Scientist: The target is an ankyrin repeat domain-containing protein from Guillardia theta, possibly just one domain of it.

Target: MKQLSIVLVLGWLLACPHATASVELDGHAFLDAVARGEEQAVNEMLSSGINPDQVLTPSGETAVHLAALSGNLNILHALLQAGANVNVITTGSDGLLPIEKRTPLMWFASSCQVDGVQALVDAGARADIENENGQTVLALIQNHVGDECAKVRKILQELEKKGREYNEAMKSDT

Starting minibinder, 76 residues: MSRREEEALRRRAKRFRQRAKEYIRSGKSSPEVSEELEAGLRQLRREMRELGDQEYVKQLSDLLIYIPILDALARR

Co-folded model of the target and the binder:
């Protein structure tokens, strides 16, 4: 039982200034905790009702993108259960980090994180989104080597196959 | 805070932000430098928040997010 919950239940006409400032600050703190793999902090912020898509990095990274940096699968699952959008494409930094326009699936796939890729696919990640060079996620990892990268390519090839089959079905309905 | 104190703060903040940007652009992470820069950026953010400069607070917050990104990319 939290003492702050009691204050909120009493129905203050003005939002508590500390609670309001905490929510705004929590957006950046939330992204930092995700990027650093601070699983308990992430879970606590999600439980407090933070919208996982509310704050983006200046390049447009969501919390789902940043989950690829730690490789903490529990954080990724928590974000997905909170309804995070898995298909946001970044805007690309204008010079601070050399980060291209990418989806979360592209970040996880580029580091060949098999379980993360599967979790994103299960949550509705699209393999057909292109970066600024016209590359899909499969094109980005075509030359990556190793068993994990091969598993990722297999997952993504199946996802593209399902996408083609869906598109063909939509044409036959017209 | 006096005008002179505010001007000194803004000069210090400008130099520190530039150092942080150069570090991030280098693509090379050092745990000691990252910790130092994070601590300094958090201090400056508190001071700019006290001044009410919300745009500067946002700029400092954005830099603070990039340091763990750099650290994680360097671990790969």
């Amino acid at each position: 039982m939290k003492q702050l919950s009691i204050v909120l239940v009493l129905g203050w006409l003005l939002a508590c200034p500390h609670a309001t400032a905490s929510v705004e600050l929590d957006g950046h703190a939330f992204l930092d905790a995700v990027a650093r793999g601070e699983e308990q902090a992430v879970n606590e912020m999600l439980s407090s009702g933070i919208n996982p898509d509310q704050v983006l990095t200046p390049s447009g990274e969501t919390a789902v993108h940043l989950a690829a940096l730690s490789g903490n699968l529990n954080i990724l699952h928590a974000l997905l259960q909170a309804g995070a959008n898995v298909n946001v494409i970044t805007t690309g930094s204008d010079g601070l980090l050399p980060i291209e326009k990418r989806t979360p699936l592209m970040w996880f796939a580029s580091s060949c994180q098999v379980d993360g890729v599967q979790a994103l696919v299960d949550a509705g990640a699209r393999a057909d989104i292109e970066n600024e060079n016209g590359q899909t996620v499969l094109a980005l990892i075509q030359n990556h080597v190793g068993d994990e990268c091969a598993k990722v390519r297999k997952i993504l090839q199946e996802l593209e196959k399902k996408g083609r089959e869906y598109n063909e079905a939509m044409k036959s309905d017209t | 805070m006096s005008r002179r104190e505010e001007e000194a703060l803004r000069r210090r903040a400008k130099r520190f932000r530039q150092r942080a940007k150069e570090y991030i652009r280098s693509g090379k992470s050092s745990p000691e430098v990252s910790e130092e820069l994070e601590a300094g950026l958090r201090q400056l953010r508190r001071e700019m928040r006290e001044l009410g400069d919300q745009e500067y607070v946002k700029q400092l917050s954005d830099l603070l997010i990039y340091i763990p990104i750099l650290d994680a990319l360097a671990r790969r």

Where is the site?

Colleague: It spans target helices bearing His28, Asp32, Arg36, Leu66 and Leu69, and loops bearing Pro58, Glu61, Leu96 and Leu97. All structures and outcomes here are predicted, not measured. Each variant modifies the working design, the best binder so far.

Scientist: What do Arg42Leu and Leu70Phe do?

Colleague: Neither original residue, in helices 2 and 3, steadily touches the target. The prediction is essentially unchanged, so neither substitution stays. The replacements find no steady partners either.

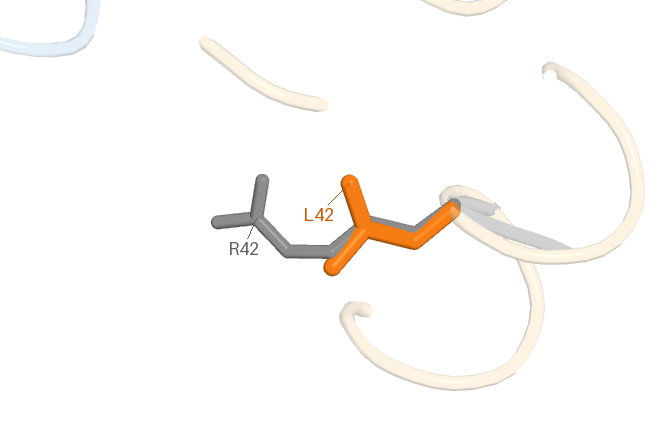
Arg42Leu, old side chain gray and new orange, with no target residues (blue elsewhere) near enough to draw. Dashes in these pictures mark polar contacts in a single prediction; the text follows the consensus of the predictions, so the two can differ.

Scientist: And Arg49Lys, Asp62Lys, Leu63Tyr and Tyr66His?

Colleague: In helix 3, Asp62 meets target Pro58, Leu63 grazes target Leu96, and Tyr66 contacts target Pro58, Ser59, Leu96 and Leu97. Arg49 has no steady partner. The variant underperforms in silico and cannot be placed reliably. Losing the tyrosine's packing and hydrogen bonds may contribute, but no substitution is isolated.

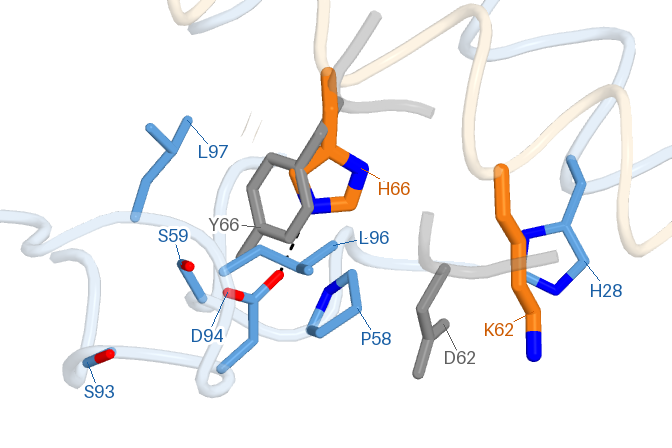
Tyr66His and Asp62Lys near target His28, Pro58, Ser59 and Leu96.

Scientist: What about Ser34Arg, Pro68Glu, Ile69Tyr and Ala72Arg?

Colleague: Ser34 lies outside the interface. Pro68 touches target Arg36, Ile69 nestles among target Leu66, Leu69 and Leu97, and Ala72 meets target Leu69. This comes out behind in the prediction, with no dependable pose. Three larger, more polar residues together may disrupt helix 3's fit.

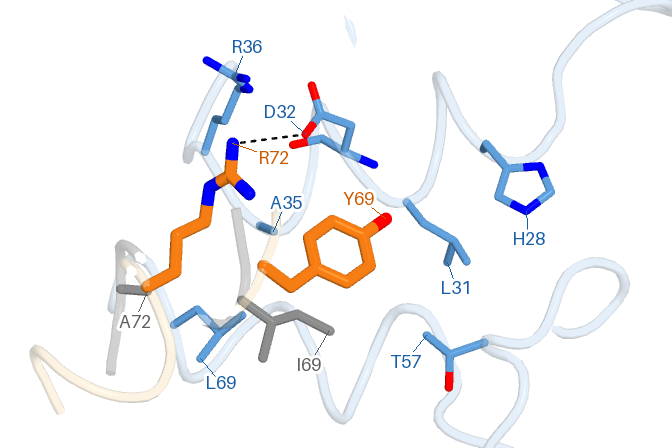
Ile69Tyr and Ala72Arg with target Ala35, Arg36 and Leu69.

Scientist: How do Arg42Glu and Ser61Glu fare?

Colleague: Only Ser61 reaches the target, brushing its His28. The result is a tie, and the starting design stays. Glu61 makes similarly faint contact, and binder Ile65 gains packing on target Asp32, apparently to little effect.

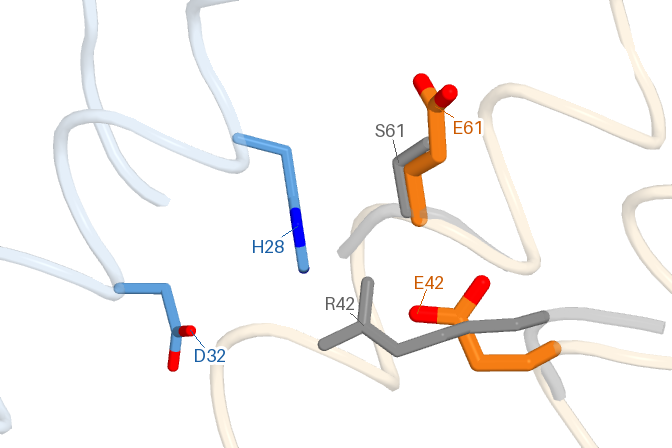
Ser61Glu and Arg42Glu with target His28 and Asp32.

Scientist: And Ile24Thr with Ile69Glu?

Colleague: Ile24, in helix 1, rests on target Leu96, and Ile69 sits among the target's leucines. The pair is predicted to impair binding. Its placement is uncertain, but threonine offers less hydrophobic surface, and a carboxylate probably suits those leucines poorly.

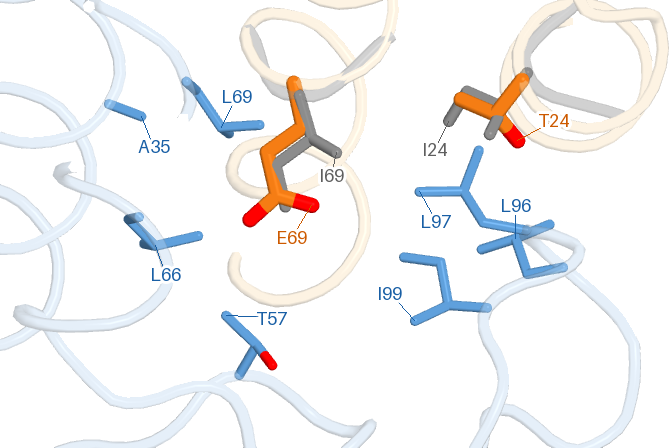
Ile69Glu and Ile24Thr, overlaid on the earlier pose, with target Leu66, Leu69, Leu96 and Leu97.

Scientist: What happens with Lys21Leu, Arg25Tyr, Pro68Trp and Asp71Tyr?

Colleague: Lys21 and Arg25 lean on target Leu96, while Pro68 and, faintly, Asp71 touch target Arg36. The variant is inferior by the score. No reliable complex emerges; tryptophan may be too bulky here, though any of the four could be responsible.

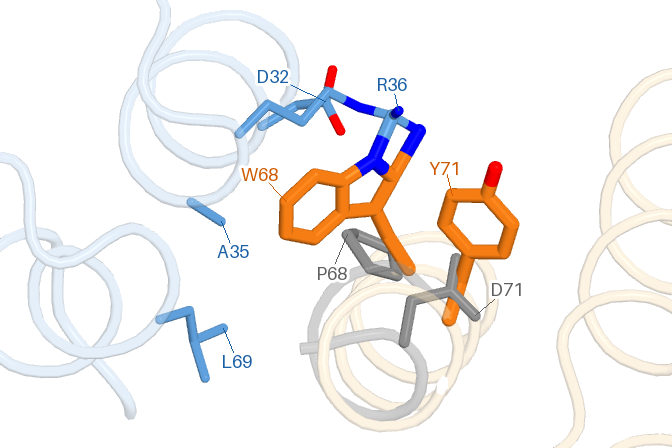
Pro68Trp and Asp71Tyr with target Asp32, Ala35, Arg36 and Leu69.

Scientist: And Arg15Glu, Ile24Tyr, Gln54Lys and Asp62Leu?

Colleague: Ile24 touches target Leu96 and Asp62 target Pro58; the others lack steady contacts. This outperforms the starting design in silico and becomes the working design. Leu62 packs against target His28 and Pro58, plausibly suiting their rings better than a carboxylate, while Tyr24 only skims target Leu96 and Leu97.

The pose shifts: binder Arg42 and Arg45 gain salt bridges to target Glu38 and Asp32, respectively, while binder Ile65 and Tyr66 shed some contacts. No single substitution can take the credit.

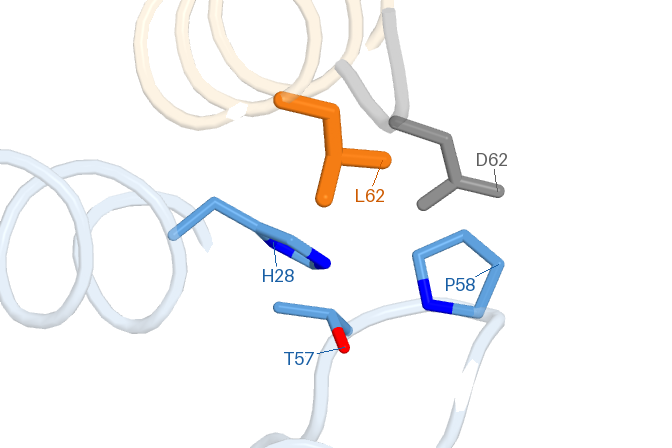
Asp62Leu beside target His28, Thr57 and Pro58.

Scientist: What of Lys58His and Pro68Leu?

Colleague: Lys58 now lies against target His28, and Pro68 against target Leu69. This is expected to be a weaker binder. Without a trustworthy pose the cause is unclear: leucine might crowd the interface, or the lysine's packing might be missed.

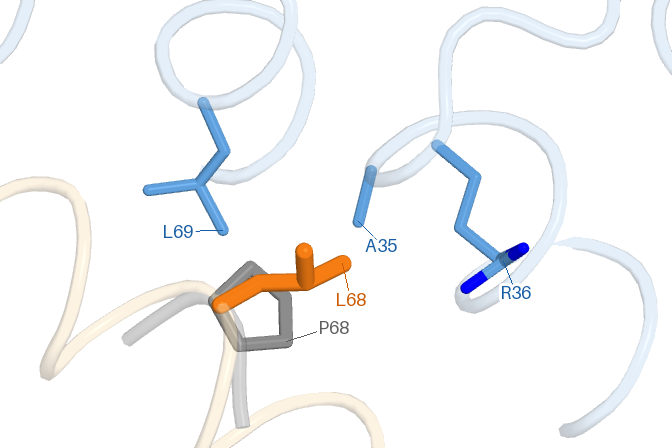
Pro68Leu with target Ala35, Arg36 and Leu69.

Scientist: And Tyr66Asn with Pro68Val?

Colleague: Tyr66 hydrogen-bonds to target Asp94 and covers target Leu96 and Leu97; Pro68 meets target Leu69. The variant comes out ahead in the prediction, and both substitutions stay. Val68 contacts target Ala35, Arg36 and Leu69, while Asn66 has no steady partner and binder Lys21 and Ile69 lose some packing. Compact valine may fit where glutamate, tryptophan and leucine do not, and unlike proline it supplies a backbone NH to the helix. Its effect is not isolated, however.

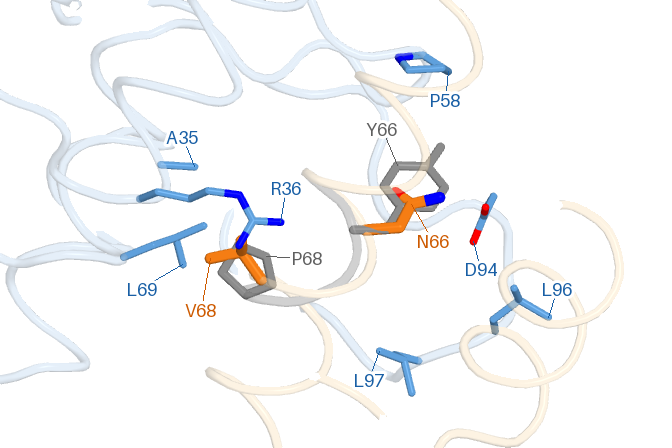
Pro68Val and Tyr66Asn with target Ala35, Arg36, Leu69 and Asp94.

Scientist: How about Arg49Met, Lys58Pro, Leu64Gly and Arg75Lys?

Colleague: Arg49 forms a salt bridge with target Asp26, Lys58 touches target His28, and Arg75 grazes target Leu69. Leu64 lies across target Asp32 and Arg36, its backbone hydrogen-bonding to the latter. The variant falls far behind in the prediction, with no convincing placement. Proline and glycine probably destabilize helix 3, and methionine cannot keep the salt bridge.

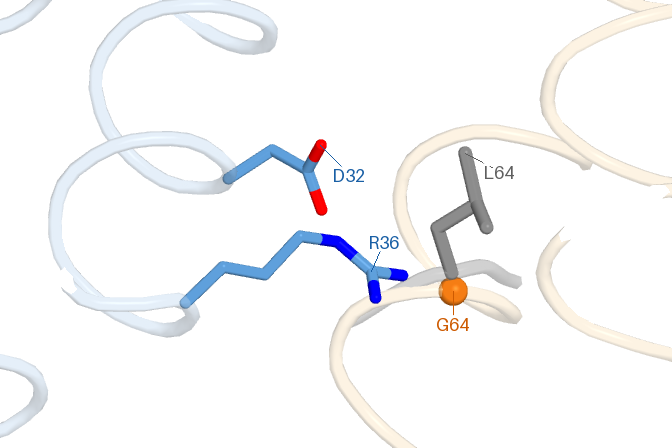
Leu64Gly with target Asp32 and Arg36.

Scientist: What do Tyr24Ile and Glu35Lys do?

Colleague: Tyr24 currently rests on target Leu96 and Leu97, and Glu35 lies outside the interface. The pair is predicted to improve binding and is carried forward. Ile24 touches both leucines, while binder Lys21 regains target Leu96 and binder Ile69 regains target Leu97. Since Lys35 makes no steady contact, a better aliphatic fit at 24 seems the likelier reason.

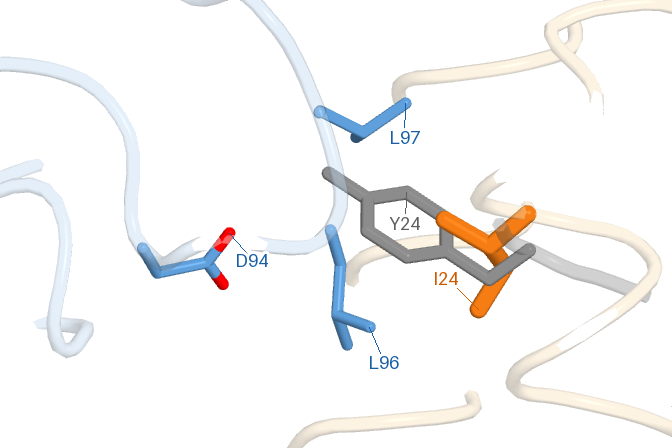
Tyr24Ile with target Asp94, Leu96 and Leu97.

Scientist: And Lys54Pro with Ala72Arg?

Colleague: Lys54 has no steady partner, and Ala72 just reaches target Leu69. The variant is level by the score, so the working design stands. Pro54 stays off the target, while Arg72 packs against that leucine and hydrogen-bonds to its backbone. Extra contacts need not bring a predicted gain.

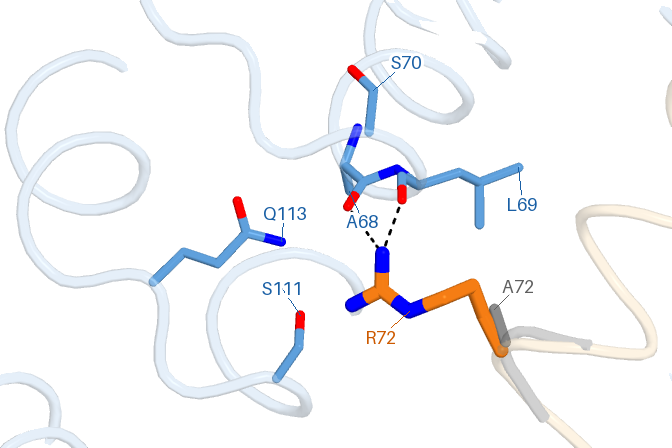
Ala72Arg with target Ala68, Leu69 and Ser70.

Scientist: What about Arg25Gln and Glu38Trp?

Colleague: Arg25 touches target Leu96, and the binder's Glu38, in helix 2, forms a salt bridge with target Arg36. This underperforms badly in silico, leaving the pose unresolved. Replacing a complementary charge with a bulky neutral ring is a likely cause, though Arg25Gln may contribute.

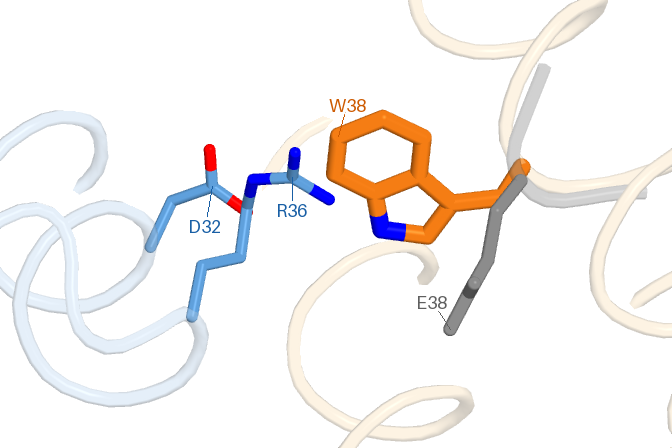
Glu38Trp with target Asp32 and Arg36.

Scientist: And Ala8Glu with Ile69Lys?

Colleague: Ala8 makes no steady contact, and Ile69 touches target Leu66 and Leu97. The variant is expected to be a stronger binder and becomes the working design. Lys69 keeps target Leu97 and adds a salt bridge to target Glu61, while Glu8 stays off the interface. Binder Arg75 gains a hydrogen bond to target Leu69's backbone, and binder Lys21 loses its packing. Lysine probably works by laying its hydrocarbon stem against leucine and reaching an acid that would repel the earlier glutamate.

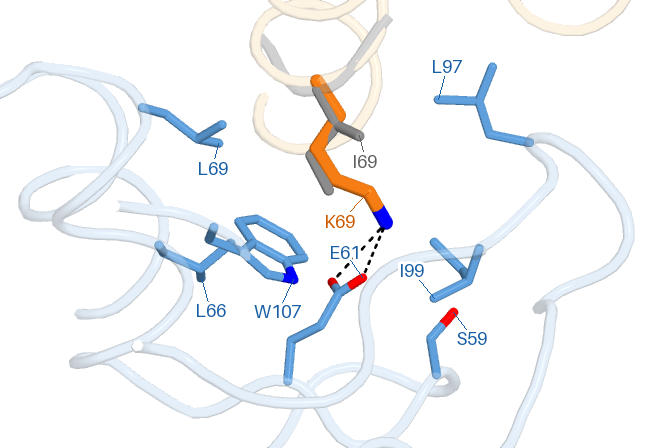
Ile69Lys with target Glu61, Leu66 and Leu97.

Scientist: How do Leu64Phe and Arg75Ile fare?

Colleague: Leu64 lies against target Asp32 and Arg36, and Arg75 hydrogen-bonds to target Leu69. The result is far inferior by the score. Phe64 keeps the packing but loses the backbone hydrogen bond to target Arg36, and Ile75 has no steady contact. Binder Arg49 loses its salt bridge, although binder Lys21 and Lys69 gain packing. The lost polar contacts may outweigh those gains.

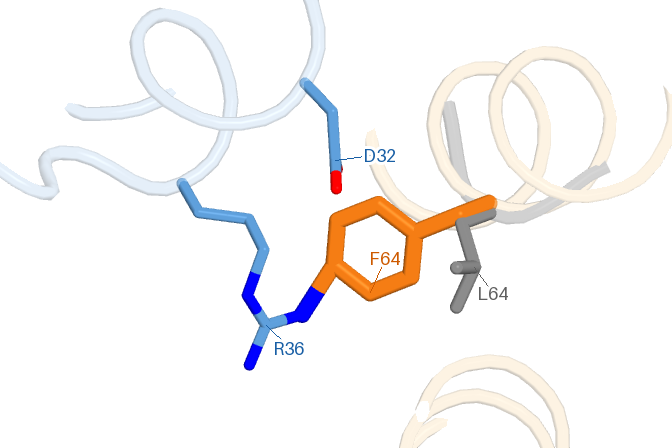
Leu64Phe with target Asp32 and Arg36.

Scientist: Which design is best overall?

Colleague: The one carrying Ala8Glu, Arg15Glu, Glu35Lys, Gln54Lys, Asp62Leu, Tyr66Asn, Pro68Val and Ile69Lys. It far outperforms the start in silico, with a confidently predicted interface.

Final sequence: MSRREEEELRRRAKEFRQRAKEYIRSGKSSPEVSKELEAGLRQLRREMRELGDKEYVKQLSLLLINIVKLDALARR

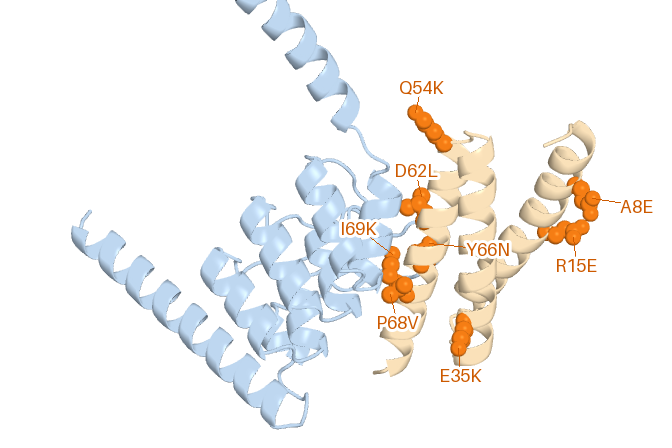
The final complex, target pale blue and binder pale orange, with side chains that differ from the start as orange spheres.

Scientist: What does this target want from a binder?

Colleague: The predictions favor an aliphatic face on helix 3: binder Leu62, Leu64, Ile65 and Val68 cover the target surface from His28 and Pro58 to Arg36 and Leu69. From helix 1, binder Ile24 and Arg25 rest on the target's Leu96 loop.

They also favor complementary charges around that packing: binder Lys69 for target Glu61, binder Glu38 for target Arg36, and binder Arg42, Arg45 and Arg49 for target Glu38, Asp32 and Asp26. Binder Arg75 adds a hydrogen bond, as does Asn66, which reaches target Asp94 in the final model.

The cautions are tentative because substitutions come in groups, but the predictions disfavor large residues at binder position 68, an acid at 69, aromatics at 38 or 64, and helix breakers at 58 and 64.